# Nanobody substitutions against a bacterial GDSL family lipase

An isoleucine on a strand of the target, a bacterial GDSL family lipase, offered its backbone for hydrogen bonding to a nanobody's CDR3 loop. That strand, a helix and nearby loops formed the site.

Target sequence: MVLKIKDGQTILFIGDSITDCGRRDAACPLGNGYVKFFADFVTLREPEKKISIINKGIGGNKITDLQCRWSDDVFPHKIDWLSIKIGINDLHATLNQAPDAVPPNIFKSVYNDILVRTKKKFPKCGILLIDPFYISTEKSDDSFRKQVLELLPTVLNRYIRISQVI

Starting binder: QVQLVESGGGLVQAGASLRLSCAASGSLEGLRVDSVGWYRQAPGKQRELVAAIDVTKGKINYADSVKGRFTISRDRAKNMVYLQMNSLKPEDTAVYYCNFIWIYGETLIISWGQGTQVTVSS

The predicted pose of the binder on its target:
């Protein structure tokens, strides 16, 4: 899939710690993770285009945190593209039986609410949904990692995936 | 809207010097410079970094092929960036593009000029 950002357009990234990645601290405004890498890539590969990039990642966020702050952090911007990378903290909360964990059907319903509201506000906004991200370089005997890998297919099957919207 | 206008390109002989200039103008209120730089693109090749000033970190980077020959500088007060190009070689022939990376609040904005042609004949 090729992202077709045009001259003068704005892309907003939102998510958890993987998206935040220091954006609220010393690496303001984009952090020093994949959003910064995207900015560097666009600078090299999409010349002649004026592109605006916004990072609204907040470490620790779950889907309900995004829902709560959507009007404050997303709607004030004129956006043409939205990238959402969320869900790993919801998975961890479920695996750890945390009292604030949401069932997968509620996760899906909250996610859908965010998307419907976004399409209403920005009908032409392209939306990228990025699956929950889990990288493990640890040994196979890690019991937490093993639990995550055994449950990941079930959790992913219950999350909504929506392809790019033009 | 921010406009970037490059100037100073042209046709020169190998060994000559050129100084490129880039002026930023327009709606600059509230913008802070994160970085400025010069990129170039030869026919049939991908755009490559020539020189950049990371204003936030206070570092200057040069492509290996131009180190010792090219010098990037800026005039903060005038929102100008310059590229002094000495000892020009035919392989320096390219369109040279000015790049500003701006910060406006929490937004990073990538701006480009339209380019200026540099042609170095042997």
């Amino acid at each position: 899939m090729v992202l077709k950002i045009k001259d003068g357009q704005t892309i907003l990234f939102i998510g958890d710690s993987i998206t935040d990645c220091g954006r609220r601290d010393a690496a303001c405004p984009l952090g020093n993770g994949y959003v910064k890498f995207f900015a560097d890539f666009v600078t090299l590969r999409e010349p002649e285009k004026k592109i605006s990039i916004i990072n609204k990642g907040i470490g620790g966020n779950k889907i309900t945190d995004l829902q709560c702050r959507w009007s404050d952090d997303v709607f004030p911007h004129k956006i043409d593209w939205l990238s959402i990378k969320i869900g790993i903290n919801d998975l961890h909360a479920t695996l750890n039986q945390a009292p604030d964990a949401v069932p997968p059907n509620i996760f899906k319903s909250v996610y859908n609410d965010i998307l419907v509201r976004t399409k209403k506000k920005f009908p032409k906004c392209g939306i990228l949904l990025i699956d929950p991200f889990y990288i493990s370089t640890e040994k196979s005997d890690d019991s937490f990692r093993k639990q995550v890998l055994e449950l990941l297919p079930t959790v992913l099957n219950r999350y909504i995936r929506i392809s790019q919207v033009i | 809207q921010v406009q970037l206008v490059e100037s100073g390109g042209g046709l020169v002989q190998a060994g000559a010097s050129l100084r490129l200039s880039c002026a930023a103008s327009g709606s600059l209120e509230g913008l802070r410079v994160d970085s400025v730089g010069w990129y170039r693109q030869a026919p049939g090749k991908q755009r490559e970094l020539v020189a950049a000033i990371d204003v936030t970190k206070g570092k200057i980077n040069y492509a290996d092929s131009v180190k010792g020959r090219f010098t990037i500088s800026r005039d903060r007060a005038k929102n100008m960036v310059y590229l002094q190009m000495n000892s020009l070689k035919p392989e320096d022939t390219a369109v040279y593009y000015c790049n500003f990376i701006w910060i406006y609040g929490e937004t990073l904005i990538i701006s480009w000029g339209q380019g200026t042609q540099v042609t170095v004949s042997s």

All structures and binding outcomes here were computed, and none was measured. Numbering runs sequentially along each chain rather than by an antibody scheme.

At the start, binder L108 and I110 made backbone hydrogen bonds with that isoleucine, target I53, and with target I51, respectively. In the binder's framework, Y39 rested on target L44, R47 formed a salt bridge with target E48, and W112 lay against target T43 and P47.

## Trial 1: T107Y and L108I

Binder T107 had touched target S52 and I54, while L108 lay against target P29 and L30. The pair was disfavored by the calculation. No reliable pose emerged, so neither substitution could be singled out.

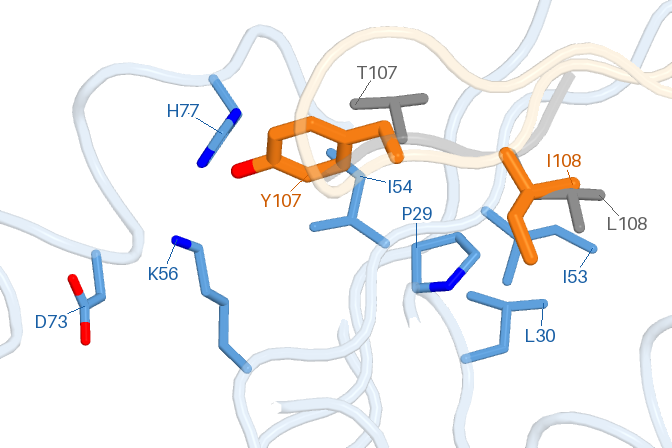
T107Y and L108I overlaid on the earlier pose, with old side chains in gray, new ones in orange, and target residues, including P29, L30 and I54, in blue. The close-ups each come from a single predicted structure, whose polar contacts are dashed; the discussion ignores those that don't recur across predictions.

## Trial 2: Y104P and T107I

Binder Y104 had no consistent partner, and T107 sat against target S52 and I54. This variant was inferior by the score and could not be placed with confidence. Proline may have restricted the loop, although its effect was not isolated.

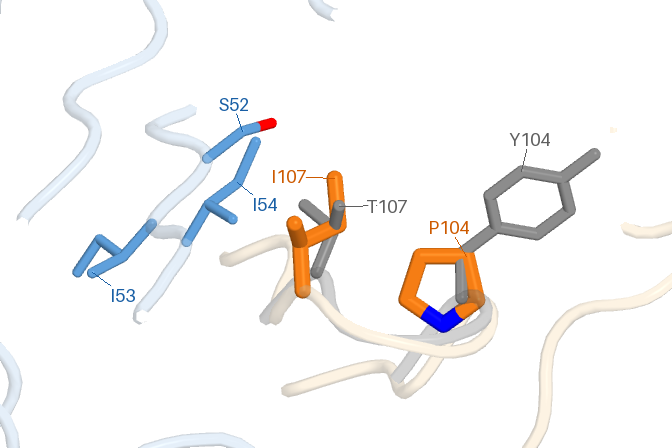
Y104P and T107I overlaid on the earlier pose near target S52, I53 and I54.

## Trial 3: I103W and I110W

Tryptophans replaced binder I103, which touched target P29, and I110, the backbone partner of target I51. The modelled interface deteriorated. The pose became uncertain, perhaps because the large rings were hard to accommodate.

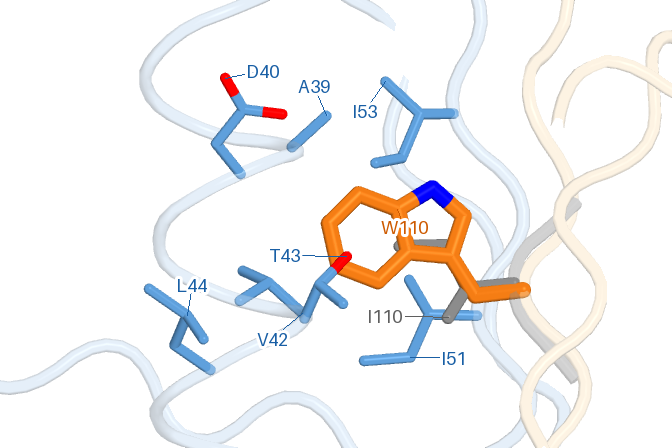
I110W overlaid on the earlier pose near target A39, V42, T43 and I51.

## Trial 4: L108S

Serine replaced the binder leucine resting on target P29 and L30. The calculation disfavored this substitution and gave no dependable pose. A small polar side chain probably could not cover that nonpolar patch.

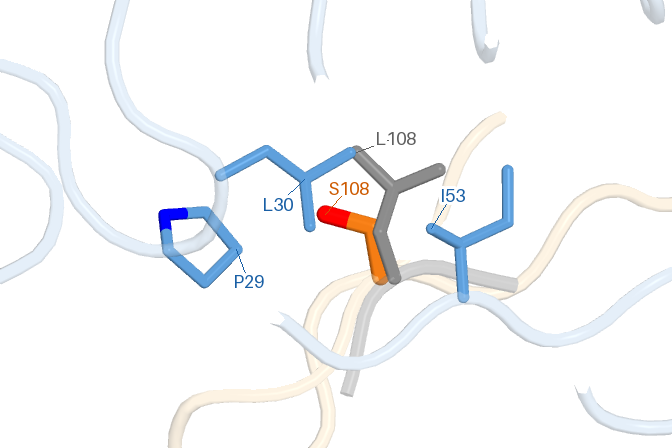
L108S overlaid on the earlier pose beside target P29, L30 and I53.

## Trial 5: E106R and I110Y

Binder E106 had formed salt bridges with target R23 and K56, and I110 had paired with target I51. By the score, the variant was inferior to the current lead. Its placement was unresolved. Arginine might have been repelled by the two positive residues, but the tyrosine could also have contributed.

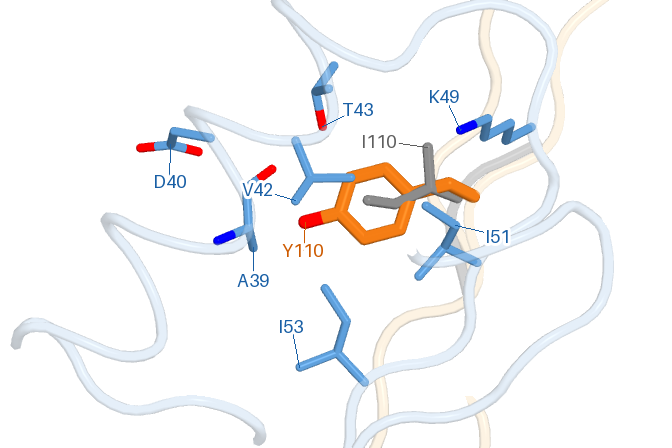
I110Y overlaid on the earlier pose near target A39, V42, T43 and I51.

## Trial 6: I110D and S111Y

Binder I110 had bonded to the backbone of target I51, while S111 only grazed target K50. The pair was disfavored by the calculation, leaving the starting design as the current lead. Without a trustworthy pose, contacts could not explain the result.

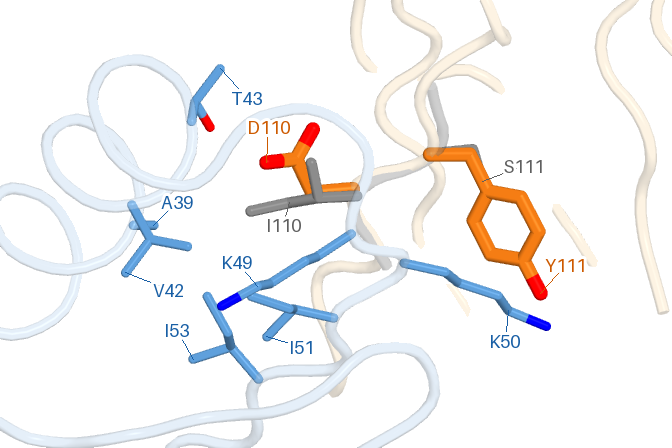
I110D and S111Y overlaid on the earlier pose near target V42, K50 and I51.

## Trial 7: I101R

Binder I101 had made only glancing contact with target T43. With arginine there, the modelled interface improved greatly, and the variant became the current lead. R101 formed a salt bridge with target D40 and a hydrogen bond to T43. Reaching the helix apparently outweighed the nearby positive charge of target K36.

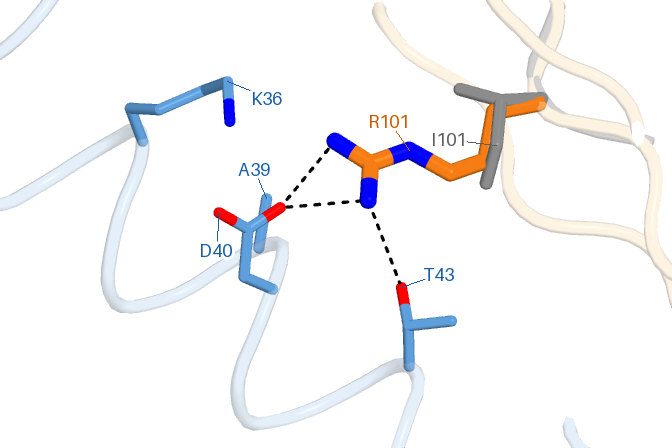
I101R beside target K36, A39, D40 and T43.

## Trial 8: I109R and I110S

Binder I109 had leaned on target K50, and I110 had paired with target I51. The result was far inferior by the score, with no reliable pose. Removing two adjacent isoleucines, which favor an extended backbone, may have undermined the strand pairing.

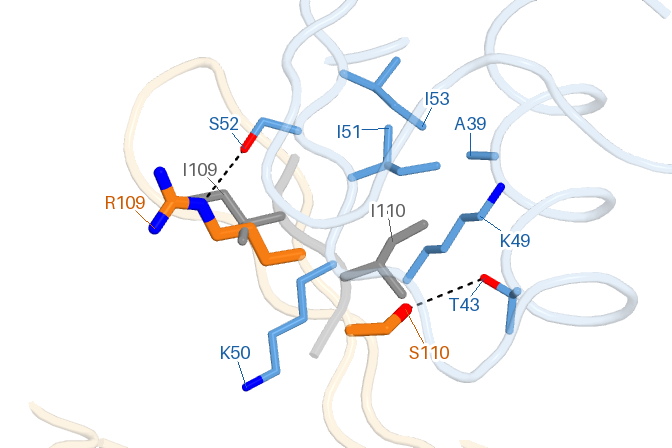
I109R and I110S near target K50, I51 and S52.

## Trial 9: L108Y and S111D

Binder L108 had covered target P29 and L30, whereas S111 had no steady partner in the current lead. The calculation favored the pair, and both were carried forward. Y108 touched target L30 and I53 and kept its backbone bond, while D111 formed a salt bridge with target K50. Binder I110 gained contact with target A39, and T107 lost target S52. The new charge pair plausibly helped, though neither substitution was tested alone.

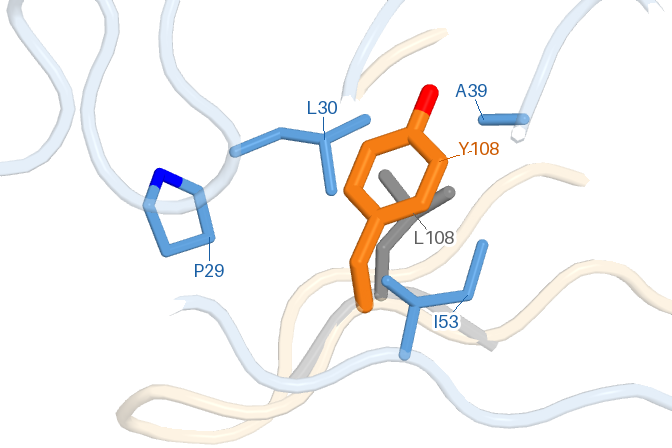
L108Y among target P29, L30, A39 and I53.

## Trial 10: Y108L and I110P

Binder Y108 had touched target L30 and I53, while I110 touched target A39 and bonded to I51. The modelled interface deteriorated sharply. L108 kept its backbone bond, but P110, though lying against target K50 and I51, made none. Binder R47 and Y97 also lost their links to target E48, despite gains elsewhere such as a salt bridge from binder D34 to target K36. Proline lacks an amide hydrogen, so broken strand pairing was a likely cause.

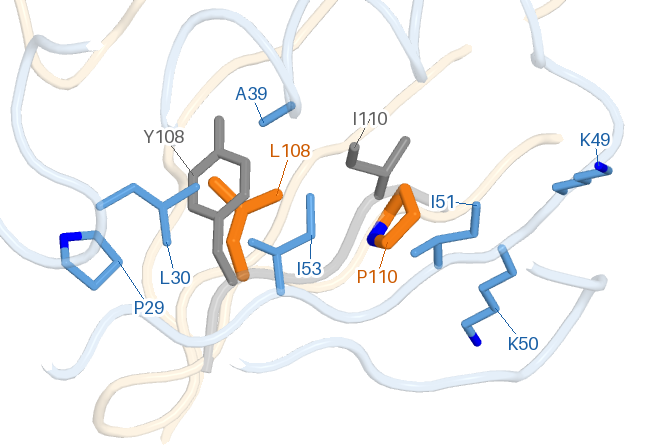
Y108L and I110P near target L30, K50, I51 and I53.

## Trial 11: I103F

Phenylalanine replaced the binder isoleucine that touched target P29. It proved inferior by the score. F103 still met P29, binder T107 regained target S52, and Y108 reached target A39, so the contacts did not explain the decline.

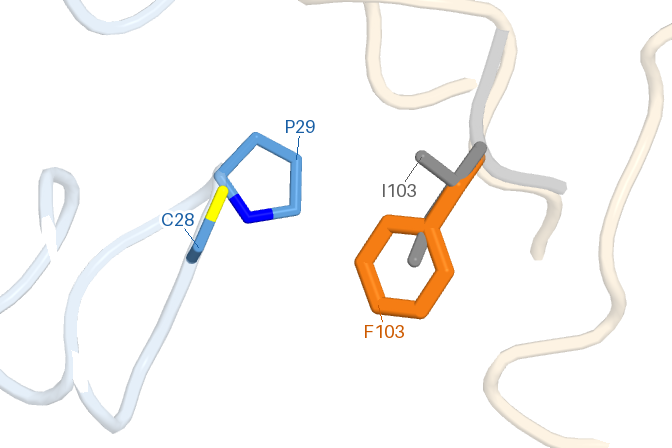
I103F beside target C28 and P29.

## Trial 12: Y108R

Binder Y108 had rested on target L30 and I53. Arginine was strongly disfavored by the calculation, and the binder's position became uncertain. As with serine, a strongly polar group seemed poorly suited to this nonpolar patch.

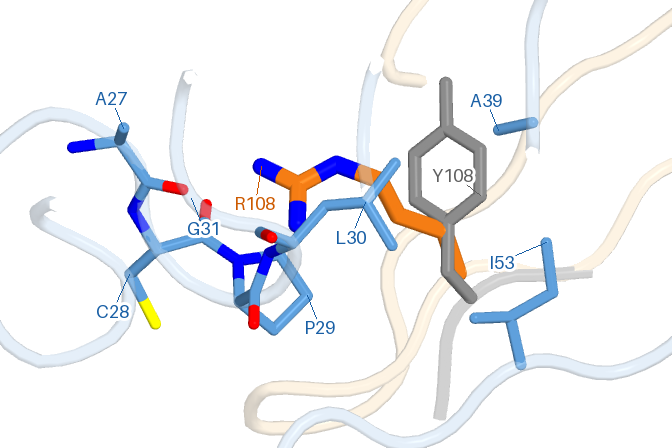
Y108R overlaid on the earlier pose near target P29, L30 and I53.

## Trial 13: E106L

Binder E106 had bridged target R23 and K56. With leucine in its place, the modelled interface deteriorated. L106 merely brushed target K56 and a few nearby residues, and binder Y97 lost contact with target E48. Losing both salt bridges was the likeliest reason.

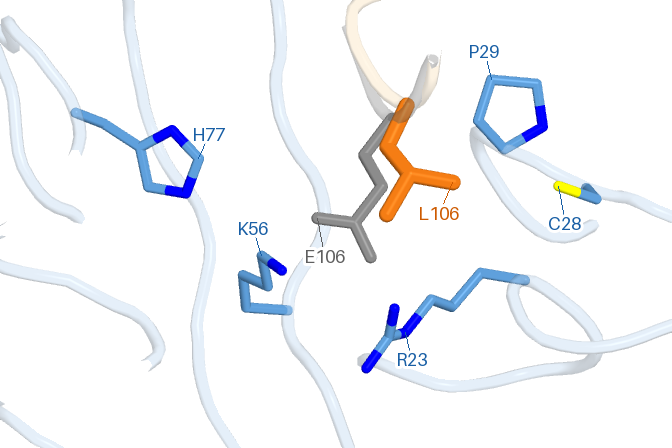
E106L near target R23, P29 and K56.

## Trial 14: I103L

Binder I103, in contact with target P29, was exchanged for its isomer. The calculation disfavored the change. L103 still touched P29, although binder Y97 no longer lay against target E48. Together with the phenylalanine result, this suggested a preference for isoleucine's shape that the contacts did not clearly explain.

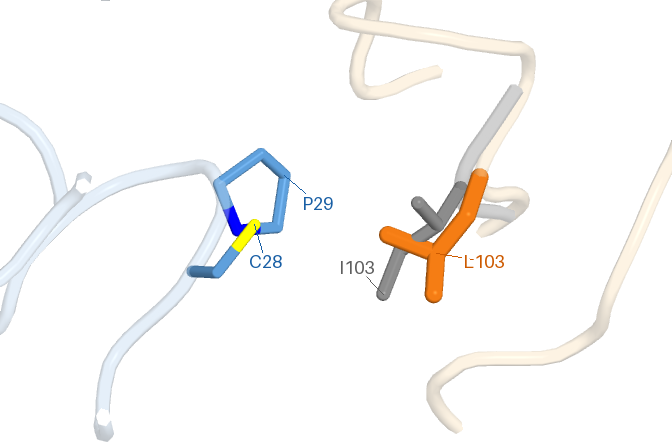
I103L beside target C28 and P29.

## Trial 15: R101W and Y108L

Binder R101 had engaged target D40 and T43 while sitting near K36, and Y108 had touched target L30 and I53. The variant was superior by the score and became the current lead. W101 spread across target K36, A39, D40 and T43, keeping a hydrogen bond to T43. L108 covered target P29 and L30, T107 regained target S52, and I110 added target V42. Broader packing and relief of charge repulsion may have repaid the lost salt bridge, but the two substitutions were not separated.

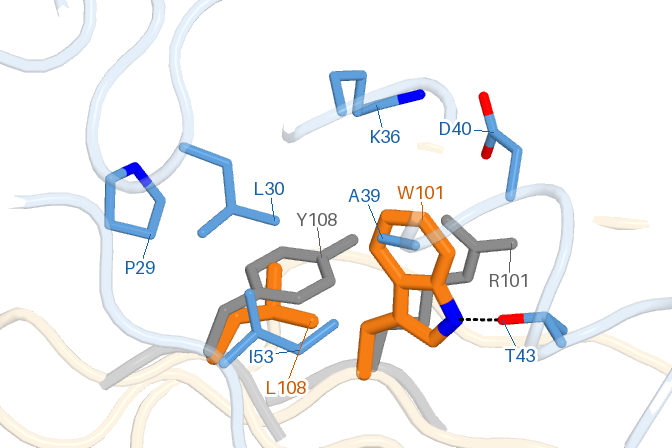
R101W and Y108L with target P29, L30, K36, A39, D40 and T43.

## The final design

The design from trial 15 was the best overall, far superior to the start by the score, with a confidently predicted interface. It carried I101W and S111D, position 108 having returned to leucine.

Final binder: QVQLVESGGGLVQAGASLRLSCAASGSLEGLRVDSVGWYRQAPGKQRELVAAIDVTKGKINYADSVKGRFTISRDRAKNMVYLQMNSLKPEDTAVYYCNFWWIYGETLIIDWGQGTQVTVSS

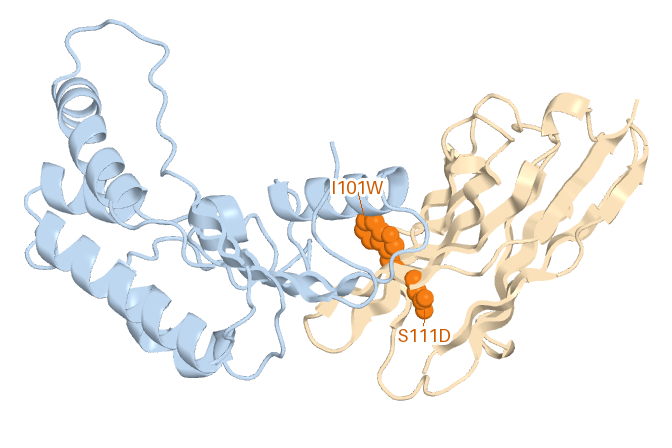
The final complex, with the target in pale blue, the binder in pale orange, and the side chains changed by I101W and S111D as orange spheres.

## What this target wanted from a binder

The predictions favored a CDR3 whose backbone paired with target I51 and I53 through binder positions 110 and 108. Isoleucine was retained at 110, and leucine or tyrosine suited the nonpolar patch at 108. Position 101 did best with a large side chain able to reach the helix and hydrogen-bond to target T43, tryptophan in the best design.

Acidic binder residues flanked the paired segment, E106 facing target R23 and K56, and D111 facing target K50. Isoleucine was preferred at binder 103, while framework Y39, R47 and W112 covered the target's helix end and following loop.

The predictions argued against serine or arginine at binder 108, removing the acid at 106, and leucine or phenylalanine at 103. Every variant altering binder 107, 109 or 110 was also disfavored, although each carried two substitutions, which left the individual effects uncertain.